Client: The target is a putative toxin from Xanthomonas.

Target sequence: MASEIRVLDAIGEVKNTEKIVTSHGSTIPDFQNVRQVGEIKDTKRVSDTAQLKAQREHANNTGRDHVVVTGENTKVSKTVEQQSKVIRRDDLGPLK

Starting antibody Fv: VH: QVQLQQSDAELVKPGASVKISCKASGYNFAGKYLHWAKQKPEQGLEWIGYINPNDGGTKYNEKFKGKATLTADKSSSTAYMQLNSLTSEDSAVYFCKRQPRDHWGQGTTLTVSS VL: DIQMTQSPASLSVSVGETVTITCRASENIRNYLAWYQQKQGKSPQLLVYAASVLEDGVPSRFSGSGSGTQYSLKINSLQSEDFGSYYCQHYPTNSHTFGGGTRLEIK

Backbone model:
Amino acid sequence: MASEIRVLDAIGEVKNTEKIVTSHGSTIPDFQNVRQVGEIKDTKRVSDTAQLKAQREHANNTGRDHVVVTGENTKVSKTVEQQSKVIRRDDLGPLK
Amino acid sequence: QVQLQQSDAELVKPGASVKISCKASGYNFAGKYLHWAKQKPEQGLEWIGYINPNDGGTKYNEKFKGKATLTADKSSSTAYMQLNSLTSEDSAVYFCKRQPRDHWGQGTTLTVSS
Amino acid sequence: DIQMTQSPASLSVSVGETVTITCRASENIRNYLAWYQQKQGKSPQLLVYAASVLEDGVPSRFSGSGSGTQYSLKINSLQSEDFGSYYCQHYPTNSHTFGGGTRLEIK
């Protein structure tokens, strides 16, 4: 939560509260602007969950990029690396 | 640079099938959805559907269900659209398009003639 | 199903004039609307998305506006390279629907 607020501020976004509904279920992306929809993952791993699949389908339908913001050492699945724009930040975990 | 190279123009007889290809280069093919559109001479564009090349997931305009089948081959970075049971109403230019950016193929002209 | 009604179907104008093309949706489309330009024999090119956001590299004489069910593309000080066809498109969720097109010709 504190890292989420810091990252949102750093990228110039406010916290998104809009729920999106897709064939992969519903989700509330961390941020959404006219060009992007995305999630901030301060975690050890990021896998291709229903959450990320839903956001990606929504991005496709609305002409947006799907963005996942992670730490530099976060292990990101091949599918997420291939299908989303992964932005790595040194202020997110895990540490080396 | 992103490129979408479509297969050459086709002349086919009614009742036949055709498979139009769209070969991608300059980006990660599996990472972006690919859309298809139809444009009849002197008419507007119609959306046909899209495919997620990573898992083969598709969505179709109801008008084109049963007419069009979308597939993708990750190993060749190539998407395909098969059109079945062709009639003169299928004569058109067909485009592939990458989402989200504005990257279109050059178009493939299909002529269905008896 | 959402229908897009574009007007006019064709328009004959001179270089330097200002042109407005309109697109009406059968229901509120929440600004999920794009405008495309298509030159003869070429693929469409994106001008505007999200109703009013200009695509990178598109001249500032182009602008999009509108909300709800009514949207417009405006071209100020028309240039010779602006002649061609223009299409609106609704793009989110249930369908990706194009308008019927507007052919813009030299008077």

Consultant: All the structures and binding changes discussed here are computational predictions, and none is confirmed by measurement.

Client: With each chain numbered sequentially, what does light Y91G do?

Consultant: It is predicted to impair binding severely. Light Y91, in CDR-L3, rests against target T62, and with glycine the design has no reliable binding pose. Removing the ring probably takes away that packing and loosens the loop. The starting design remains the parent.

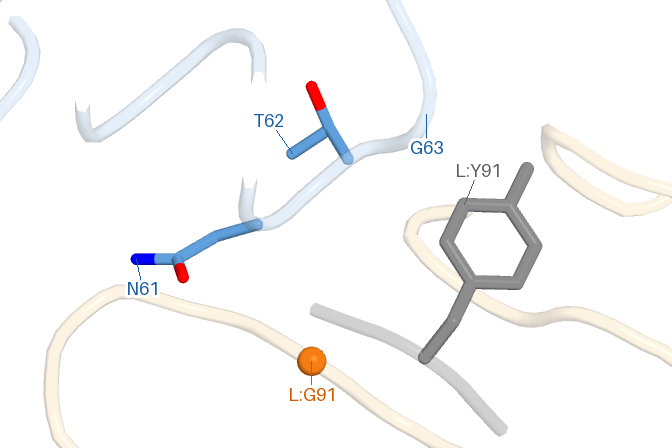
Light Y91G near target N61, T62 and G63, with the old side chain gray, the new one orange and target residues blue. Here and below, any dashes link polar atoms that lie close in one sampled model; the discussion ignores those that don't recur across predictions.

Client: What about light V53I?

Consultant: The calculation disfavors it. Light V53, in CDR-L2, only grazes target V34 and R35, yet isoleucine leaves the placement of the antibody uncertain. Such faint contacts do not explain the loss.

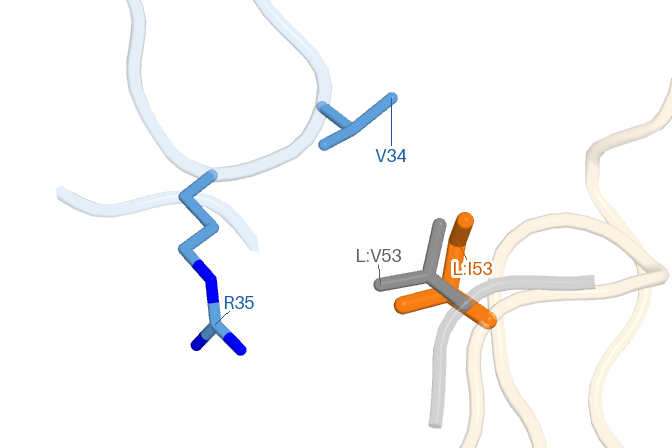
Light V53I beside target V34 and R35.

Client: How does heavy N54K fare?

Consultant: This design is predicted to bind much more weakly. Heavy N54, in CDR-H2, lies against target Q83, whereas lysine yields no dependable pose. A compact, neutral amide may suit the neighboring glutamine better than a long, charged chain.

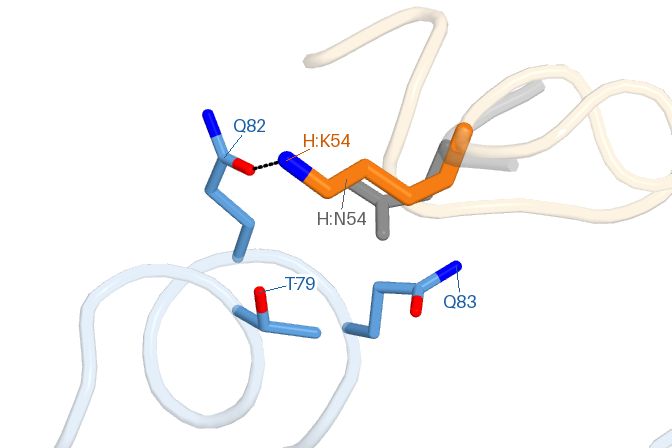
Heavy N54K with target T79, Q82 and Q83.

Client: And heavy N28K together with light Y32W/D56I?

Consultant: The predicted effect is positive, and this design becomes the parent. In CDR-H1, heavy N28 hydrogen-bonds to the backbone of target Q82. The longer lysine instead reaches the backbone of target E81 and S84 while lying along Q82. These residues sit around the end of a helix, where exposed carbonyls can welcome a positive charge.

In CDR-L1, light W32 keeps the tyrosine's packing against target T62 and trades a hydrogen bond to target R64 for packing. In CDR-L2, light I56 gives up the aspartate's salt bridge to target R35 and makes no lasting contact.

Elsewhere, the backbones of heavy G31 and Y33 gain hydrogen bonds to target N60, and heavy K32 gains a salt bridge to target D65. Hydrogen bonds from heavy A30 and N52 to target Q83 disappear, as does that from heavy H35 to target N60. This design alone cannot show which mutation deserves the credit.

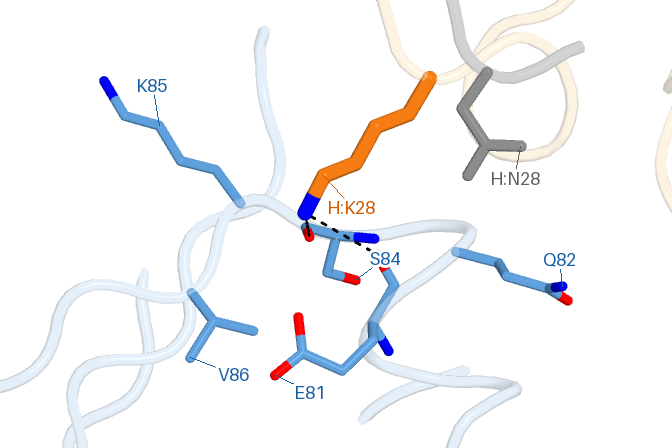
Heavy N28K among target E81, Q82, S84, K85 and V86.

Client: What happens with heavy Y33F on that parent?

Consultant: Binding is predicted to weaken. In this CDR-H1 position, both residues pack against target N60 and hydrogen-bond to it through their backbone. The tyrosine hydroxyl seems to matter, but the contacts do not reveal why.

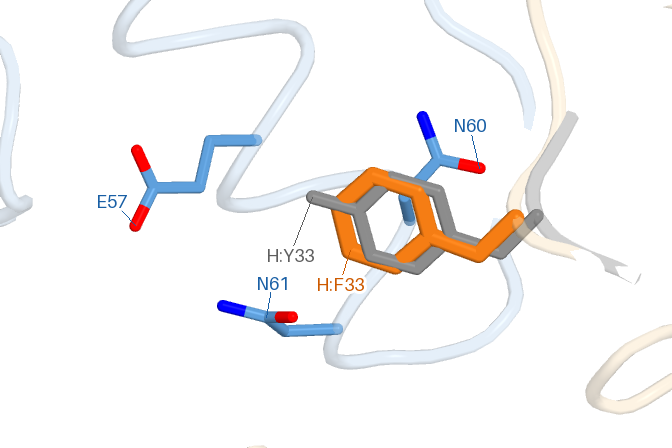
Heavy Y33F near target E57, N60 and N61.

Client: What about heavy Q99G/R101G with light T93N?

Consultant: The calculation strongly disfavors the combination. In the parent's CDR-H3, heavy Q99 brushes target G63, and heavy R101 sits near the similarly charged target R35. Light T93, in CDR-L3, packs against target N61, and their backbones share a hydrogen bond. The new design has no trustworthy pose. The glycines may make CDR-H3 too flexible, or asparagine may disturb the fit at target N61, but these effects cannot be separated.

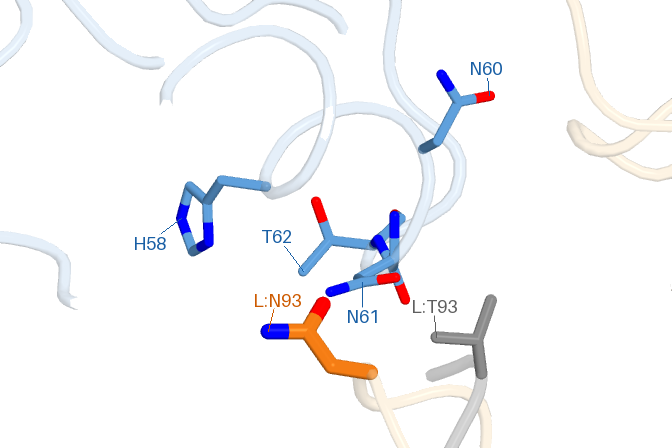
Light T93N, laid onto the parent's pose, with target H58, N60, N61 and T62.

Client: And heavy Y33P?

Consultant: The predicted effect is strongly negative. Heavy Y33 engages target N60 through both packing and a backbone hydrogen bond, and with proline no convincing complex emerges. Proline lacks the aromatic ring and the backbone NH, and it restricts loop shape, any of which could be responsible.

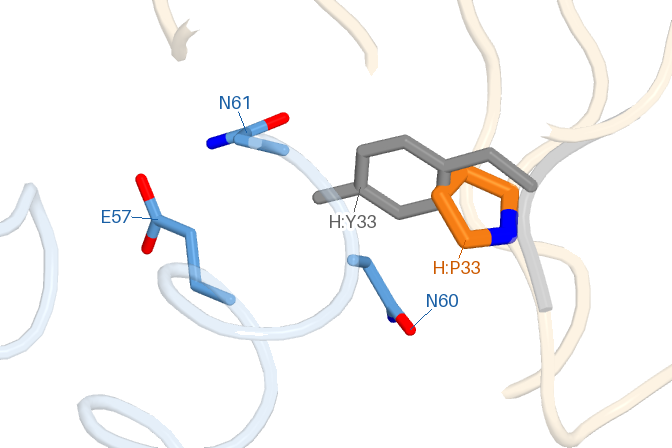
Heavy Y33P beside target E57, N60 and N61.

Client: How does heavy G31Y/R101L with light T93G compare?

Consultant: It is predicted to bind far more weakly than the parent. In CDR-H1, heavy Y31 loses the glycine's backbone hydrogen bond to target N60, instead bonding to target D65 and leaning on Q83, S84 and K85. Heavy L101 removes the positive charge near target R35 and just skims target G63. Light G93 keeps only a trace of the threonine's contact with target N61.

The antibody also shifts: heavy K28 loses its contacts with target Q82 and S84, and light A50 no longer packs against target V34. The new contacts apparently fail to repay these losses, though no single mutation can be blamed.

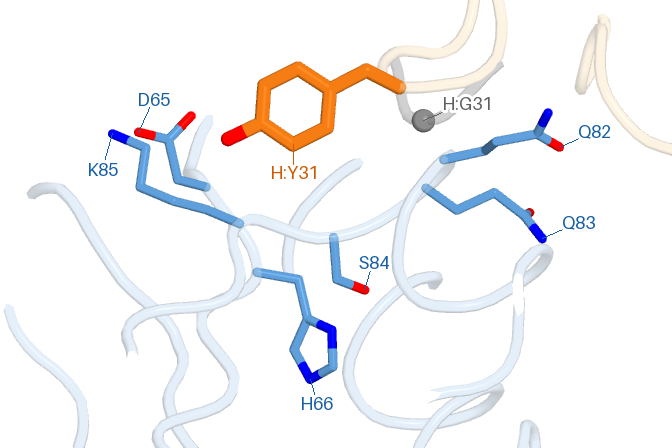
Heavy G31Y with target D65, Q83, S84 and K85.

Client: What comes of heavy K28N/A30T with light Y91A?

Consultant: These mutations are predicted to impair binding greatly, and the pose becomes uncertain. They remove the lysine that reaches target E81 and S84 and the ring that covers target T62. Heavy A30, in CDR-H1, only brushes target Q82 and Q83. Losing either larger side chain could be costly, and the threonine may contribute too.

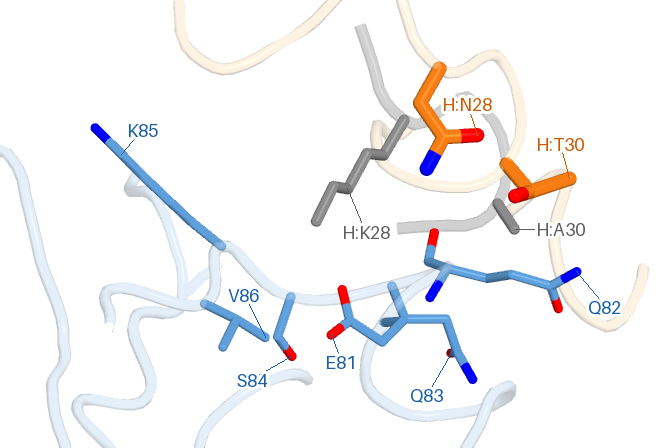
Heavy K28N/A30T, laid onto the parent's pose, near target E81 through V86.

Client: What does light Y49R do?

Consultant: It is heavily disfavored by the calculation. Although light Y49 is a framework residue, it both packs against target R35 and hydrogen-bonds to it. Arginine gives no reliable pose, plausibly because it replaces an aromatic partner for that residue with a repelling positive charge.

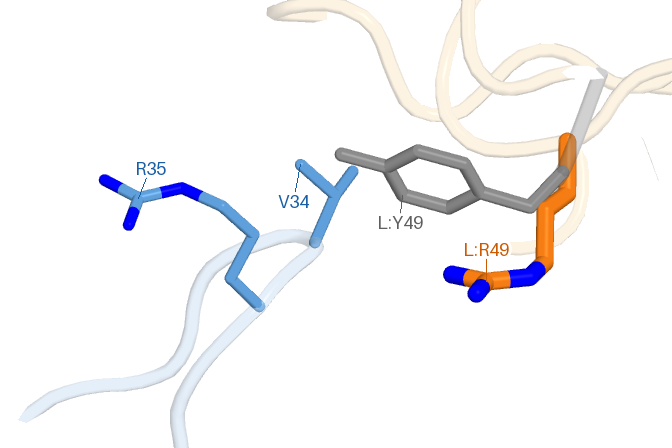
Light Y49R next to target V34 and R35.

Client: And heavy P100M?

Consultant: Much weaker binding is predicted. Heavy P100, in CDR-H3, nestles against target G63, while the methionine design cannot be placed with confidence. A glycine leaves the target backbone exposed, and a compact, rigid proline probably fits there better than a long, flexible side chain.

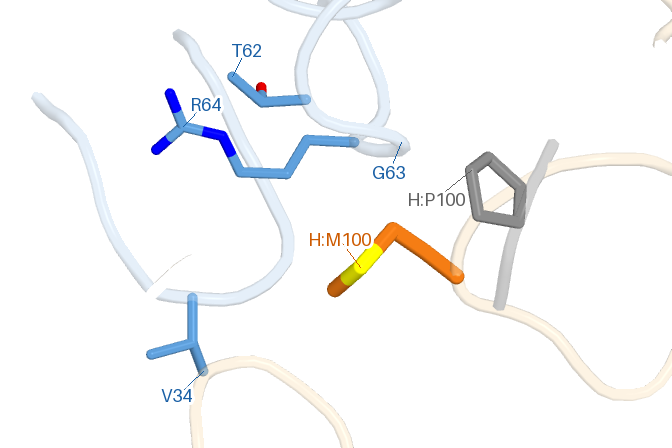
Heavy P100M near target V34, T62, G63 and R64.

Client: What about heavy K28N by itself?

Consultant: The predicted effect is sharply negative. Restoring asparagine removes the lysine that bonds to the backbone of target E81 and S84 and lies along Q82, and no clear pose remains. This isolates heavy K28 as important in this parent, probably for its reach and charge. It does not tell us what light W32 or I56 contributes.

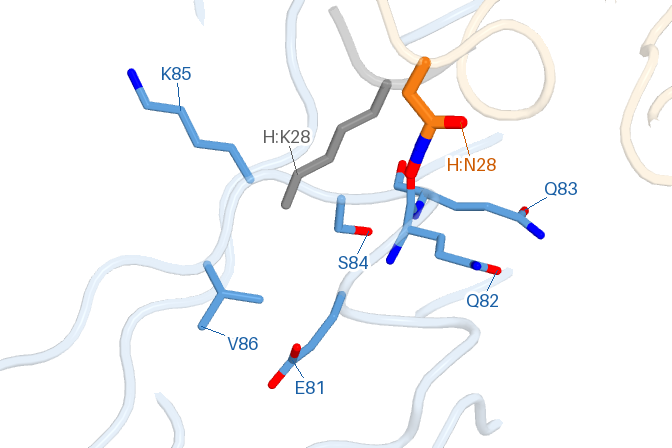
Heavy K28N with target E81 through V86.

Client: How does heavy G31N turn out?

Consultant: It is predicted to impair binding markedly. The backbone of heavy G31 hydrogen-bonds to target N60, and asparagine leaves the complex poorly defined. Since the design with tyrosine here also loses that bond, the loop may need glycine's small size or backbone freedom.

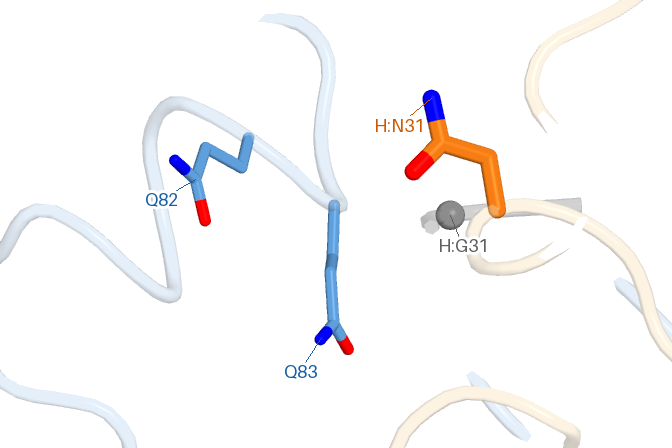
Heavy G31N beside target Q82 and Q83.

Client: And heavy A30L?

Consultant: This design is predicted to bind more tightly and becomes the parent. Where alanine scarcely reaches target Q82 and Q83, leucine packs against Q82, probably covering the nonpolar part of its side chain. Heavy R101 also no longer sits close to target R35.

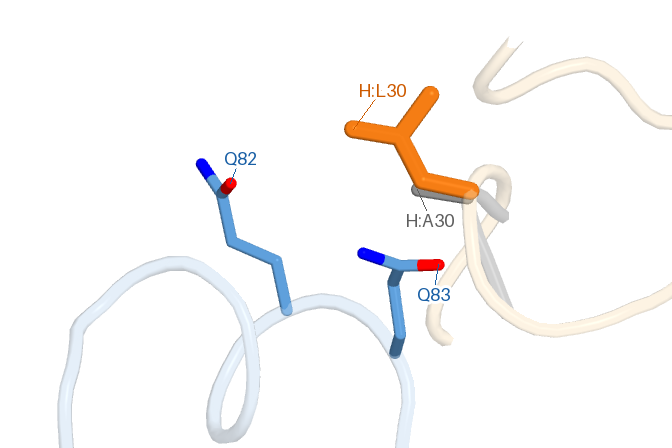
Heavy A30L beside target Q82 and Q83.

Client: What does heavy L30Y do from there?

Consultant: The calculation disfavors it by a wide margin. Tyrosine loses leucine's packing and makes only glancing contact with target Q82 and Q83. Heavy P100 also loses its packing against target G63, and heavy R101 is again near target R35. The bulky ring may fit poorly enough to disturb CDR-H3 from a distance, and leucine stays.

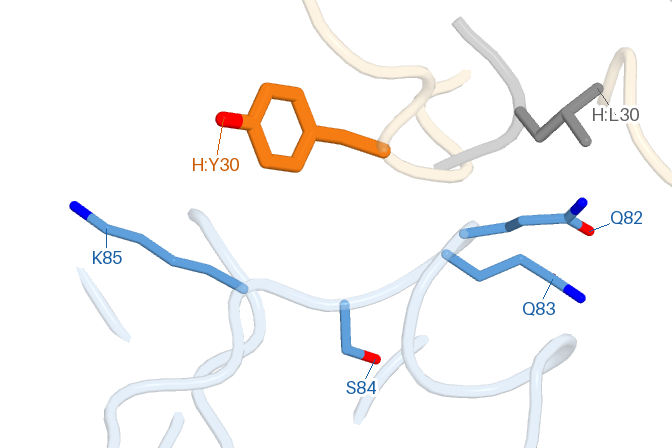
Heavy L30Y near target Q82 through K85, with the parent laid onto the new pose.

Client: What about light H96Q?

Consultant: It is predicted to improve binding and is carried into the parent. Neither histidine nor glutamine at this CDR-L3 position holds a stable contact with the target, so the contacts do not explain the gain. Heavy R101 even returns to the vicinity of target R35, which suggests that this pairing of like charges is not decisive.

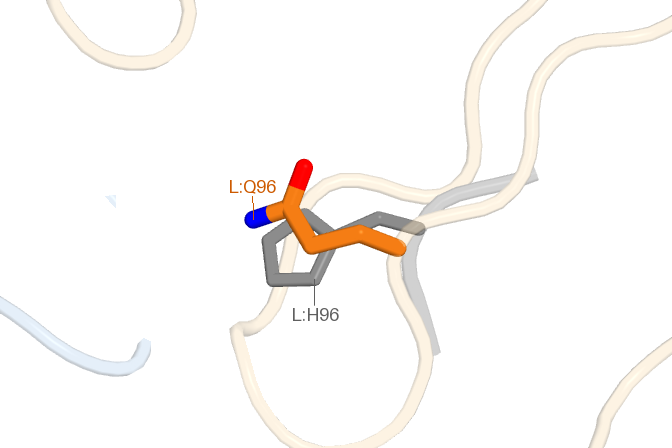
Light H96Q, with no target residue close enough to be drawn.

Client: How does heavy Y33S fare?

Consultant: It is predicted to bind much more weakly. Heavy Y33 packs against target N60 and bonds to it through the backbone, while serine gives no credible pose. Serine could in principle keep the backbone bond, so the ring probably matters. That fits the smaller penalty for phenylalanine than for serine or proline.

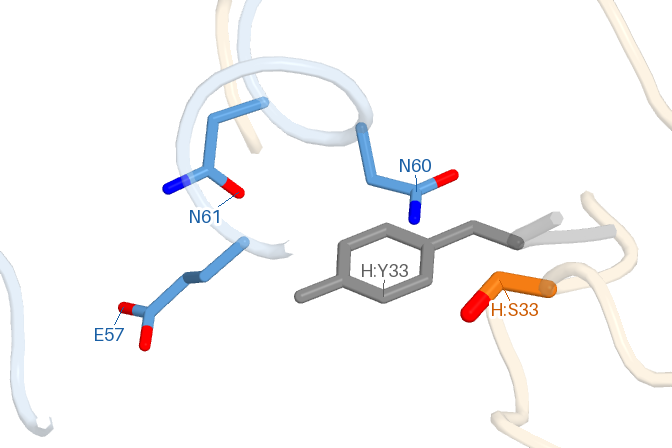
Heavy Y33S, laid onto the parent's pose, with target E57, N60 and N61.

Client: And heavy L30T/K32F with light W32Y?

Consultant: The predicted effect is strongly negative, and the binding mode is unresolved. In the parent, heavy L30 meets target Q82, heavy K32 in CDR-H1 packs and forms a salt bridge with target D65, and light W32 spans target T62 and R64. Phenylalanine cannot make that salt bridge, and the other replacements offer less packing surface, but their shares of the loss are unknown.

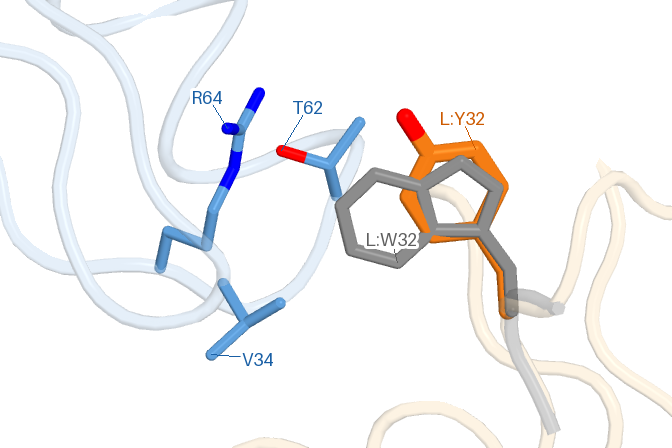
Light W32Y, laid onto the parent's pose, near target V34, T62 and R64.

Client: Which design is best overall?

Consultant: The one carrying heavy N28K/A30L and light Y32W/D56I/H96Q, which is predicted to bind far more tightly than the starting antibody and has a confidently modelled interface.

Final sequence: VH: QVQLQQSDAELVKPGASVKISCKASGYKFLGKYLHWAKQKPEQGLEWIGYINPNDGGTKYNEKFKGKATLTADKSSSTAYMQLNSLTSEDSAVYFCKRQPRDHWGQGTTLTVSS VL: DIQMTQSPASLSVSVGETVTITCRASENIRNWLAWYQQKQGKSPQLLVYAASVLEIGVPSRFSGSGSGTQYSLKINSLQSEDFGSYYCQHYPTNSQTFGGGTRLEIK

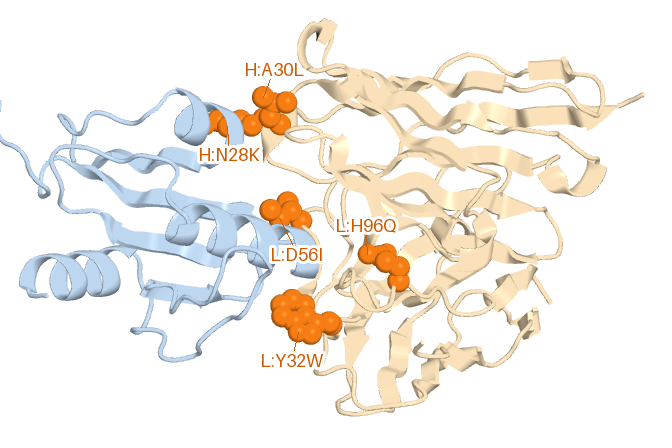
The whole final complex, with the target pale blue, the binder pale orange and side chains that differ from the start as orange spheres.

Client: So what does this target want from a binder?

Consultant: The predictions favor a closely fitted CDR-H1. That means lysine at heavy 28 to reach the backbone of target E81 and S84, and a medium aliphatic side chain at heavy 30 against target Q82. Glycine at heavy 31 and tyrosine at heavy 33 hold target N60, while a positive charge at heavy 32 pairs with target D65. Beyond that loop, they favor a small amide at heavy 54 for target Q83 and proline at heavy 100 against target G63.

On the light chain, the favored design uses aromatic rings: light W32 and Y91 around target T62, and light Y49 against target R35. Light T93 engages target N61, and the small light A50 meets target V34. Light V53 and Q96 are preferred for reasons the contacts leave open. Support for heavy K32 and light W32, I56 and T93 is less direct, since they change only in combinations, and light A50 is never varied.

The predictions argue against stripping the rings from heavy 33 or light 91, replacing heavy G31 or P100, putting tyrosine at heavy 30, or introducing a positive side chain at heavy 54 or light 49.